User: A binder has to repay the cost of stripping water from a protein surface. How can a nanobody do that at a largely helical site that mixes small nonpolar residues with charged ones? The target is 1-acyl-sn-glycerol-3-phosphate acyltransferase from Acidobacteriota.

Target sequence: MVNLLAPPASISSTFARSGLSQAKEYQPVPPAFHQPRGWAWRALGRRYLELAGWRIEGAFPADPKYVLIVAPHTSNWDFVVGVAVAFAVELRASWLGKHSLFRAPFGSFLRWLGGIPVDRSASHGVVGACVHAFESAPALMLALAPEGTRKGASQWKSGFYRIAVAARVPILPVGFDYREHVIRLMPLFHPSGDLDRDLPLIQALYEHVHGLRERPAAS

Starting nanobody: QVQLVESGGGLVQPGGSLRLSCAASGFSISDYLMTWVRQAPGKGPEWIADILPDGIILRDDSTKGRFTISRDNAKNTLYLQMTSLKPEDTALYYCTALYIGGGGGGELLDYRGPGTQVTVSS

Here is the predicted structure of the unmutated complex.
């Protein structure tokens, strides 16, 4: 009987000692966005990426402030992959959540994951909260989903762009390519302020990024 | 004393037009992120458009071809020109002002008007 509880780390340790490069090389994140959470969480994130076959292409820029967008958003697995990356490279990324989610008992856990509570019924709205967050911190990587549902179909919304322009920060485009199993960190995009010009250019960066639902049957 | 006062709402037939005004006093709108928001009964706030201090305009796609945000800094007034109005545009329309300059300390300066009712009904 195979022991399904056998630790995978013993297998990985064996390969490392044999001189084979079995562990993925992870570029260090800039110091401004480094959040150590302990060796166990780092190992868990790295193990997930390795077992699922994910690799990271590109690097997080050293710029102190930007909006990070992830597309295409085709499944709830995007959040799992994102958390695995954040654990694997010890990344401090912030994200917005409805303020009611941050009530006890889960509030501290969600903040530990980088969650920022936002009251979307407040008079200044989400854009104002994000601008204030960017102004109040020496460094901030704010993760936003550019896609939402309109009329039953996924569509790009303008919220990430409004925030980037109002806060005067660039946009880091990130793609989760489920066909190639690559997390693509693309070059920073500097908004011109003209949404009609810029949005198609940003979308074009994702032309060859394949979401989960576009994958053929499991190989 | 800081104040925003909206006007220009009212009852209009479908396909009609309205121009909303948001008069500001106690601060200069040219220094603020100025926003139009609407709220229909039983729904949360819905963003319509922004105009930034440098004049950049951002709009929500759902009203983009029908609603136009503008301002007159000399009159310290924000405007929303609405055309081709539909029954689903029935809502309370209000403006907000948010300071986005760098030196505001730890607290946002945020002002909101009481709103002007727009009712689109045949």

Advisor: In general, it needs to fit the nonpolar surface closely and give buried polar groups a partner. All structures and binding effects here are computed estimates, with no experimental test behind them. Numbering runs sequentially along each chain rather than following an antibody scheme.

User: What does mutating the binder's Asp50 to Trp, in CDR2, do?

Advisor: The starting design has no reliable placement on the target, so Asp50 has no known partners. The modelled interface deteriorates. This design cannot be placed either, leaving no contacts to explain why, and the start remains the running best.

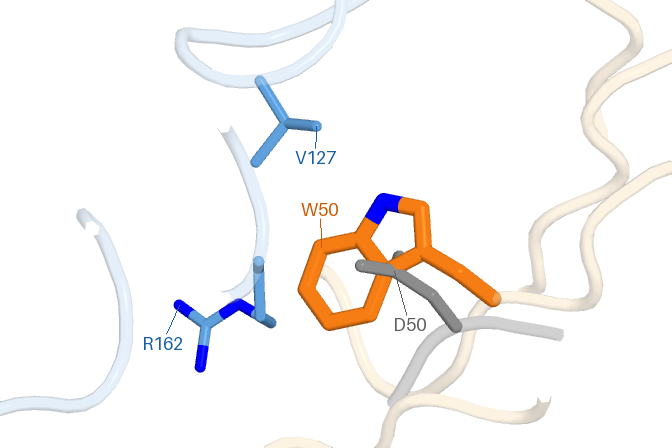
Asp50 to Trp near target Val127 and Arg162, with the old side chain gray, the new one orange and target residues blue. Throughout, dashed lines are the polar contacts of just the one model drawn; the text follows the consensus of the predictions, so the two can differ.

User: And Gly102 to Arg, in CDR3?

Advisor: Gly102 likewise has no assignable contacts. The modelled interface improves, making this design the running best. The nanobody now takes a definite position, yet Arg102 makes no lasting contact with the target. Replacing a glycine may restrain this flexible loop, an indirect effect that the contacts cannot confirm.

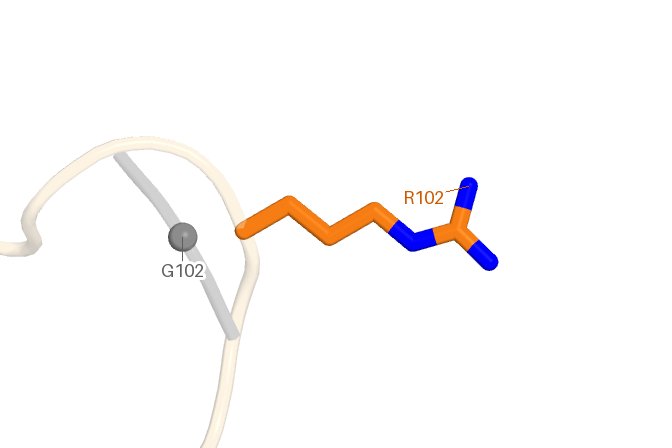
Gly102 to Arg, with no target residue near enough to draw.

User: What about Ile57 to Phe in CDR2, with Leu108 to Trp in CDR3?

Advisor: Ile57 grazes target Gly193, and Leu108 rests against target His132. With both mutations the modelled interface deteriorates, so neither is kept. The nanobody's placement becomes uncertain, perhaps because one or both rings are too bulky.

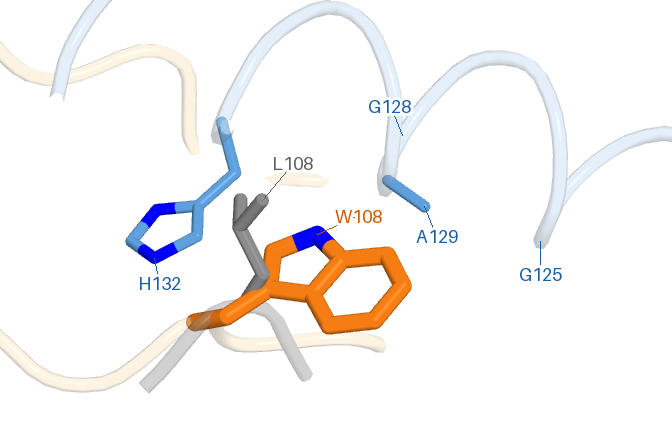
Leu108 to Trp beside target Gly125, Gly128, Ala129 and His132.

User: Suppose a design combines Leu33 to Trp in CDR1, Asp54 to Thr in CDR2 and Gly104 to Ser in CDR3?

Advisor: Leu33 lightly touches target Val127 and Ala166, Asp54 forms a salt bridge with target Arg168, and Gly104 has no regular partner. The modelled interface improves greatly, and all three mutations join the running best.

Trp33 lies against target Val127, Val131 and Ala166, Thr54 only brushes Arg168, and Ser104 stays unengaged. Elsewhere, binder Leu52 and Ile100 settle onto target Ala166, and binder Arg59 gains a salt bridge to target Asp196. Broader nonpolar burial plausibly outweighs the lost charge pair, though no single mutation can take the credit.

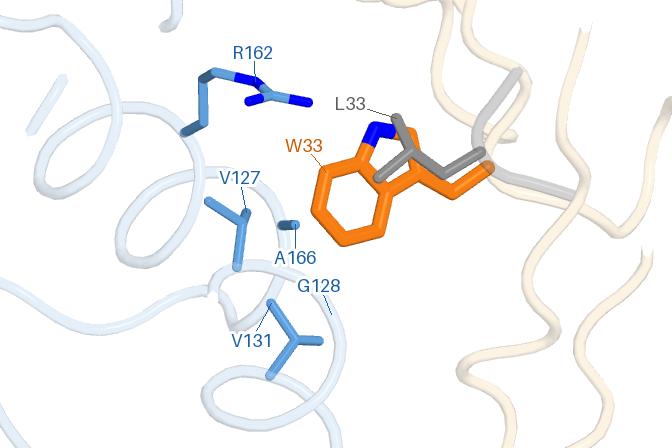
Leu33 to Trp among target Val127, Gly128, Val131, Arg162 and Ala166.

User: How do Leu52 to Tyr in CDR2 and Asp110 to Leu in CDR3 fare together?

Advisor: Leu52 covers target Val165 and Ala166, while Asp110 hydrogen-bonds to target Ser123 and His124. The modelled interface deteriorates sharply, and the pair is dropped. No dependable binding arrangement is predicted. Burying a hydroxyl or removing those hydrogen bonds could each be responsible.

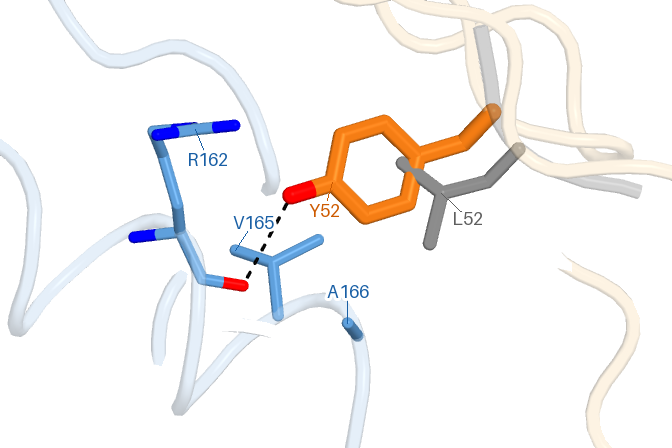
Leu52 to Tyr next to target Arg162, Val165 and Ala166.

User: What happens with Leu98 to Asn, in CDR3?

Advisor: Leu98 sits against target Gly128. This mutation makes the modelled interface deteriorate severely, so leucine stays. Asn98 scarcely reaches Gly128, and binder Ile100 loses its packing against target Ala166. Glycine leaves a patch of helix exposed, which leucine probably covers better than a smaller, polar amide.

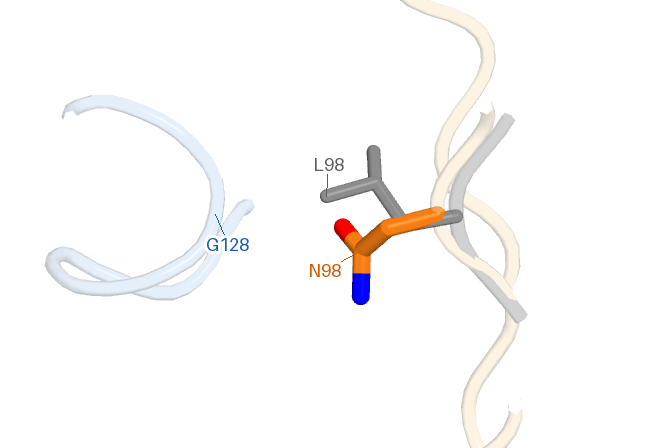
Leu98 to Asn opposite target Gly128.

User: And nearby Ile100 to Gln?

Advisor: Ile100 contacts target Val131 and Ala166. The modelled interface deteriorates, leaving the running best unchanged. Gln100 makes hydrogen bonds to target Glu135 and the backbone of Ala166, but these apparently fail to replace the nonpolar packing. Such bonds often gain little, because water already offers similar ones.

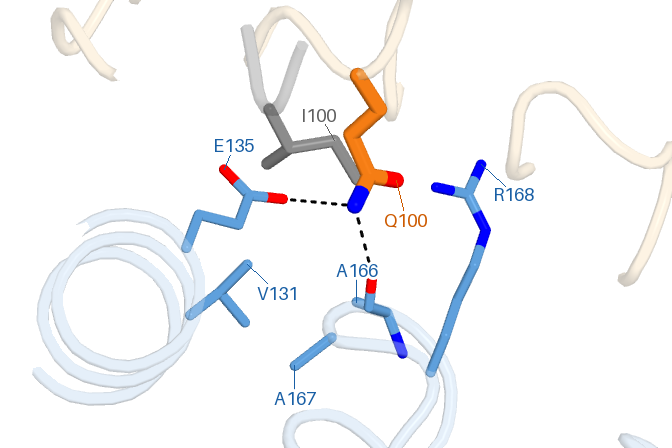
Ile100 to Gln with target Val131, Glu135, Ala166, Ala167 and Arg168.

User: What comes of Trp33 to Val together with Leu52 to Phe?

Advisor: Trp33 lies on target Val127, Val131 and Ala166, and Leu52 on target Val165 and Ala166. Here the modelled interface improves, and both mutations carry forward.

Val33 has no persistent contact, while Phe52 covers the same residues as leucine did. The nanobody shifts: its Ile100 gains a backbone hydrogen bond to target Arg168 but leaves Val131, its Ile56 comes off target Val165, and its Asp110 loses the hydrogen bond to target His124. Shrinking one side chain may make room for the other's ring, but their effects are not separated.

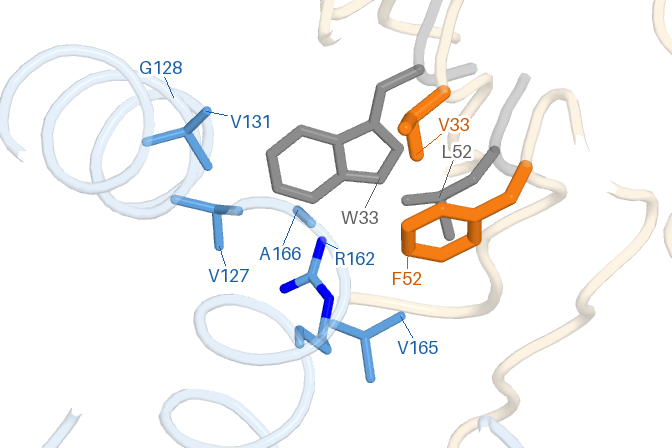
Trp33 to Val and Leu52 to Phe near target Val127, Gly128, Val131, Arg162, Val165 and Ala166.

User: What about Leu98 to Tyr?

Advisor: Leu98 now nestles against target Gly128 and Val131. With tyrosine the modelled interface deteriorates, and the mutation is discarded. Tyr98 meets target Val127 and Gly128 instead, and binder Ile100 loses its backbone bond to target Arg168. Taken with the asparagine result, this suggests a space suited to a medium-sized nonpolar side chain.

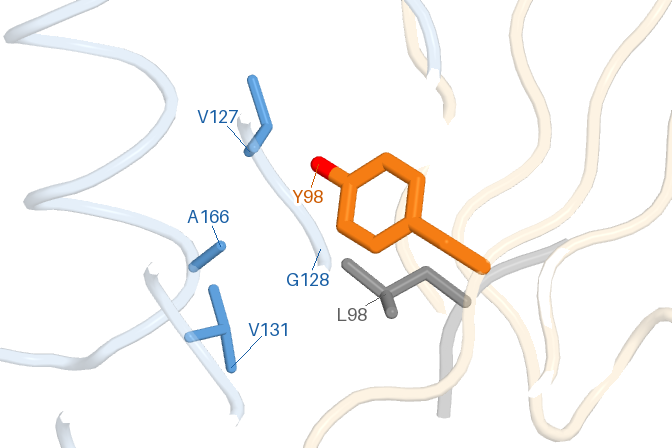
Leu98 to Tyr beside target Val127, Gly128, Val131 and Ala166.

User: How about Thr35 to Tyr in CDR1, plus Asp110 to Thr?

Advisor: Both make only glancing contacts, Thr35 with target Arg162 and Asp110 with target His124 and Gly125. The modelled interface deteriorates markedly, so the running best stands. The design has no settled position on the target. Crowding by tyrosine or loss of the aspartate's charge might matter, but such faint contacts explain little.

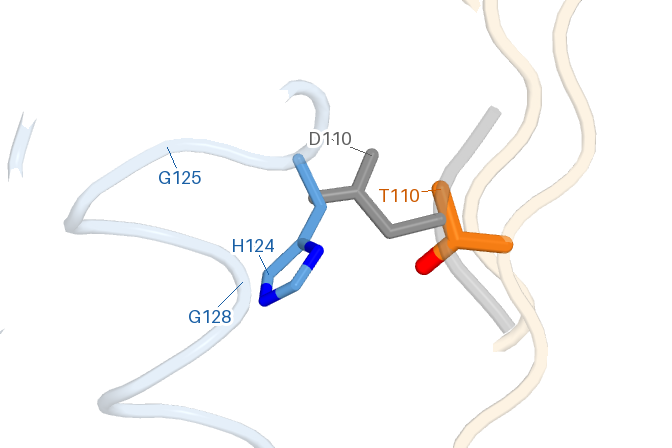
Asp110 to Thr near target His124, Gly125 and Gly128.

User: What does Phe52 to Gln do by itself?

Advisor: Phe52 presses against target Val165 and Ala166. The modelled interface deteriorates steeply, and phenylalanine is retained. With glutamine, the nanobody cannot be placed reliably. Those two target side chains offer an amide no hydrogen bonds, so a nonpolar cover seems important here.

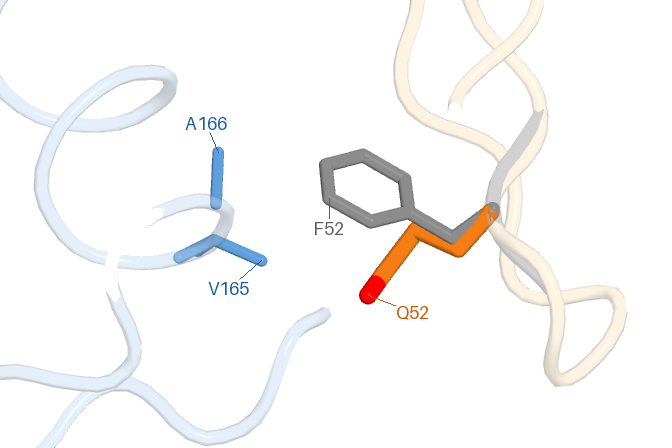
Phe52 to Gln, laid onto the earlier design's pose, with target Val165 and Ala166.

User: And Leu58 to Lys, in CDR2?

Advisor: Leu58 is tucked against target Tyr161, Arg162 and Val165. Lysine makes the modelled interface deteriorate greatly and is not adopted. No clear docking arrangement survives, probably because a charge replaces nonpolar packing. Repulsion from target Arg162 could add to the cost.

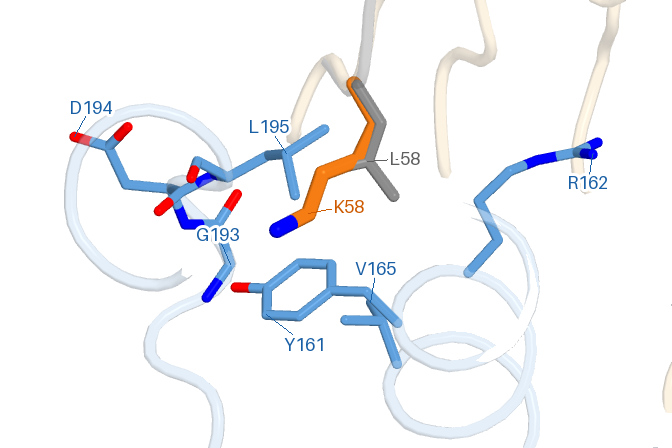
Leu58 to Lys, overlaid on the earlier design's pose, with target residues including Tyr161, Arg162 and Val165.

User: What about its neighbour, Arg59 to Asn?

Advisor: Arg59 forms a salt bridge with target Asp196. The modelled interface deteriorates, so arginine stays. Asn59 merely skims target Leu195, and binder Leu58 slips off target Val165. The long, positive side chain likely supplies attraction and also steadies the adjacent packing.

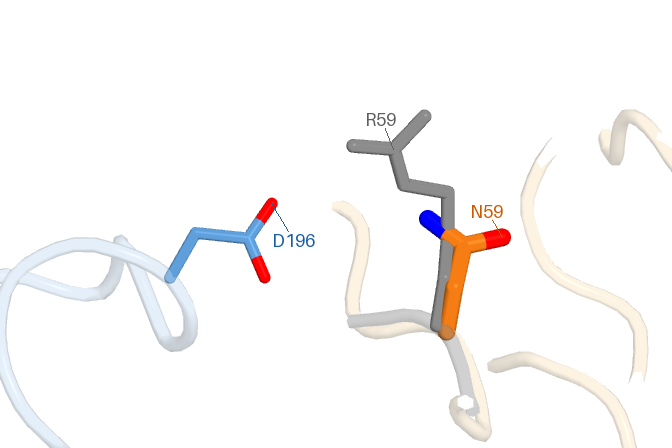
Arg59 to Asn near target Asp196.

User: What if Tyr32 to Phe, in CDR1, accompanies Phe52 to Leu?

Advisor: Tyr32 has no consistent target contact, while Phe52 covers target Val165 and Ala166. The modelled interface deteriorates heavily, and both mutations are set aside. The nanobody's position is no longer well defined. Leucine served at 52 alongside Trp33, so it may be too small alongside Val33, although an effect of Phe32 cannot be excluded.

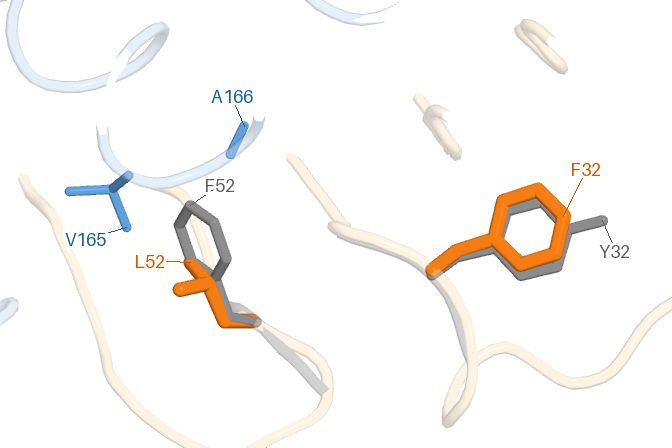
Phe52 to Leu and Tyr32 to Phe, laid onto the earlier design's pose, with target Val165 and Ala166.

User: How does Leu58 to Glu turn out?

Advisor: Leu58 again starts against target Tyr161, Arg162 and Val165. The modelled interface deteriorates drastically, and the running best keeps leucine. No trustworthy placement emerges, even though glutamate could in principle pair with Arg162. Since both charges fail, the likely common cause is lost hydrophobic packing.

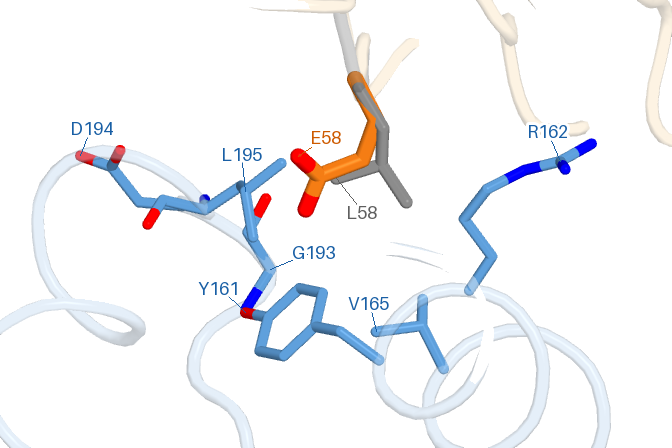
Leu58 to Glu, overlaid on the earlier design's pose, with target residues including Tyr161, Arg162 and Val165.

User: And Ile100 to Leu?

Advisor: Ile100 rests on target Ala166 and makes a backbone hydrogen bond to target Arg168. The modelled interface is essentially unchanged, and isoleucine stays. Leu100 keeps the Ala166 contact without the hydrogen bond, suggesting that nonpolar packing matters more here than that bond or the exact branching.

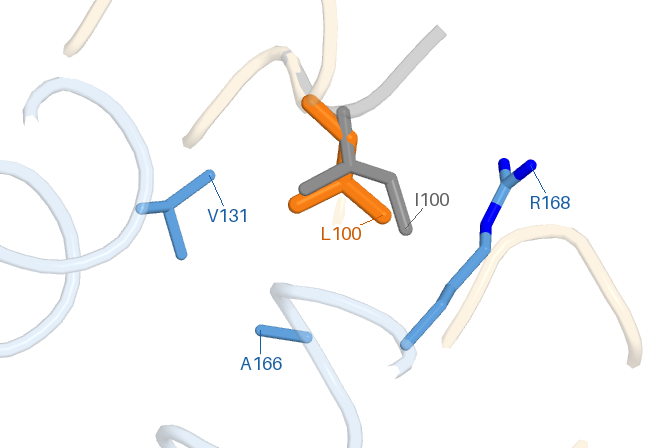
Ile100 to Leu beside target Val131, Ala166 and Arg168.

User: What about Asp50 to Ser, with Gly106 to Tyr and Glu107 to Tyr in CDR3?

Advisor: Asp50 forms a salt bridge with target Arg162. Gly106 makes a backbone hydrogen bond to target His132, which Glu107 just brushes. The modelled interface deteriorates by a wide margin, and none of the three is kept. The design finds no convincing position. Losing the charge pair or crowding the loop with rings could explain this, but the causes cannot be separated.

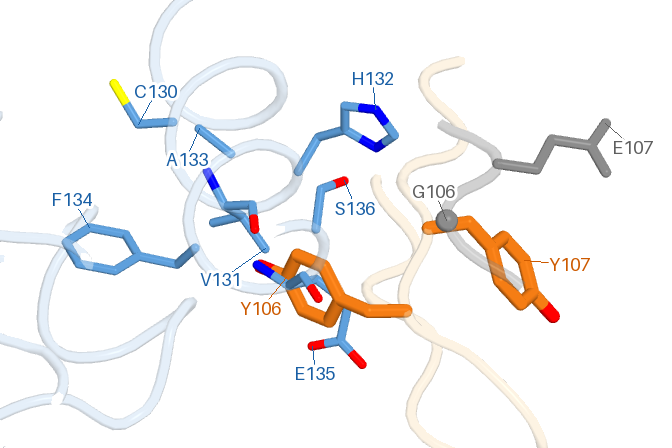
Gly106 to Tyr and Glu107 to Tyr, laid onto the earlier design's pose, with target Cys130 through Ser136.

User: Which design is best overall?

Advisor: It is the one carrying Leu33 to Val, Leu52 to Phe, Asp54 to Thr, Gly102 to Arg and Gly104 to Ser. Its modelled interface improves greatly on the start and is predicted with confidence.

Final sequence: QVQLVESGGGLVQPGGSLRLSCAASGFSISDYVMTWVRQAPGKGPEWIADIFPTGIILRDDSTKGRFTISRDNAKNTLYLQMTSLKPEDTALYYCTALYIGRGSGGELLDYRGPGTQVTVSS

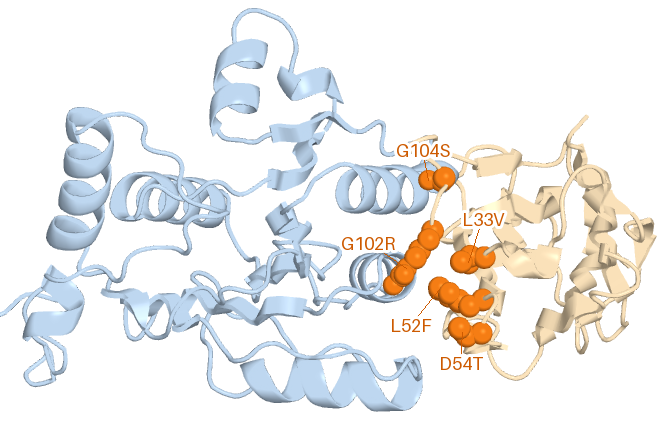
The whole final complex, with the target pale blue, the binder pale orange and side chains that differ from the start as orange spheres.

User: What does this target want from a binder?

Advisor: The predictions favor a nonpolar core. Binder Phe52 supplies a ring over target Val165 and Ala166, and binder Leu58 meets target Tyr161, Arg162 and Val165. In CDR3, Leu98 covers target Gly128 and Val131, and either isoleucine or leucine at 100 suits target Ala166. Further packing comes from binder Trp47 on target Ser158 and Arg162, Ile56 on target Gly193, and Leu108 on target His132.

Around that core, they favor complementary polar groups: binder Asp50 with target Arg162, the backbone bond from binder Gly106 to target His132, and binder Arg59 and Lys64 with target Asp196, although binder Asp61 puts a like charge nearby. Of these, only Arg59 is probed alone in a well-defined complex.

The predictions argue against charge at binder position 58, polar amides at 52, 98 or 100, tyrosine at 98, and a short neutral residue at 59. They favor keeping closely fitted hydrophobic contacts, even where a polar replacement offers new hydrogen bonds.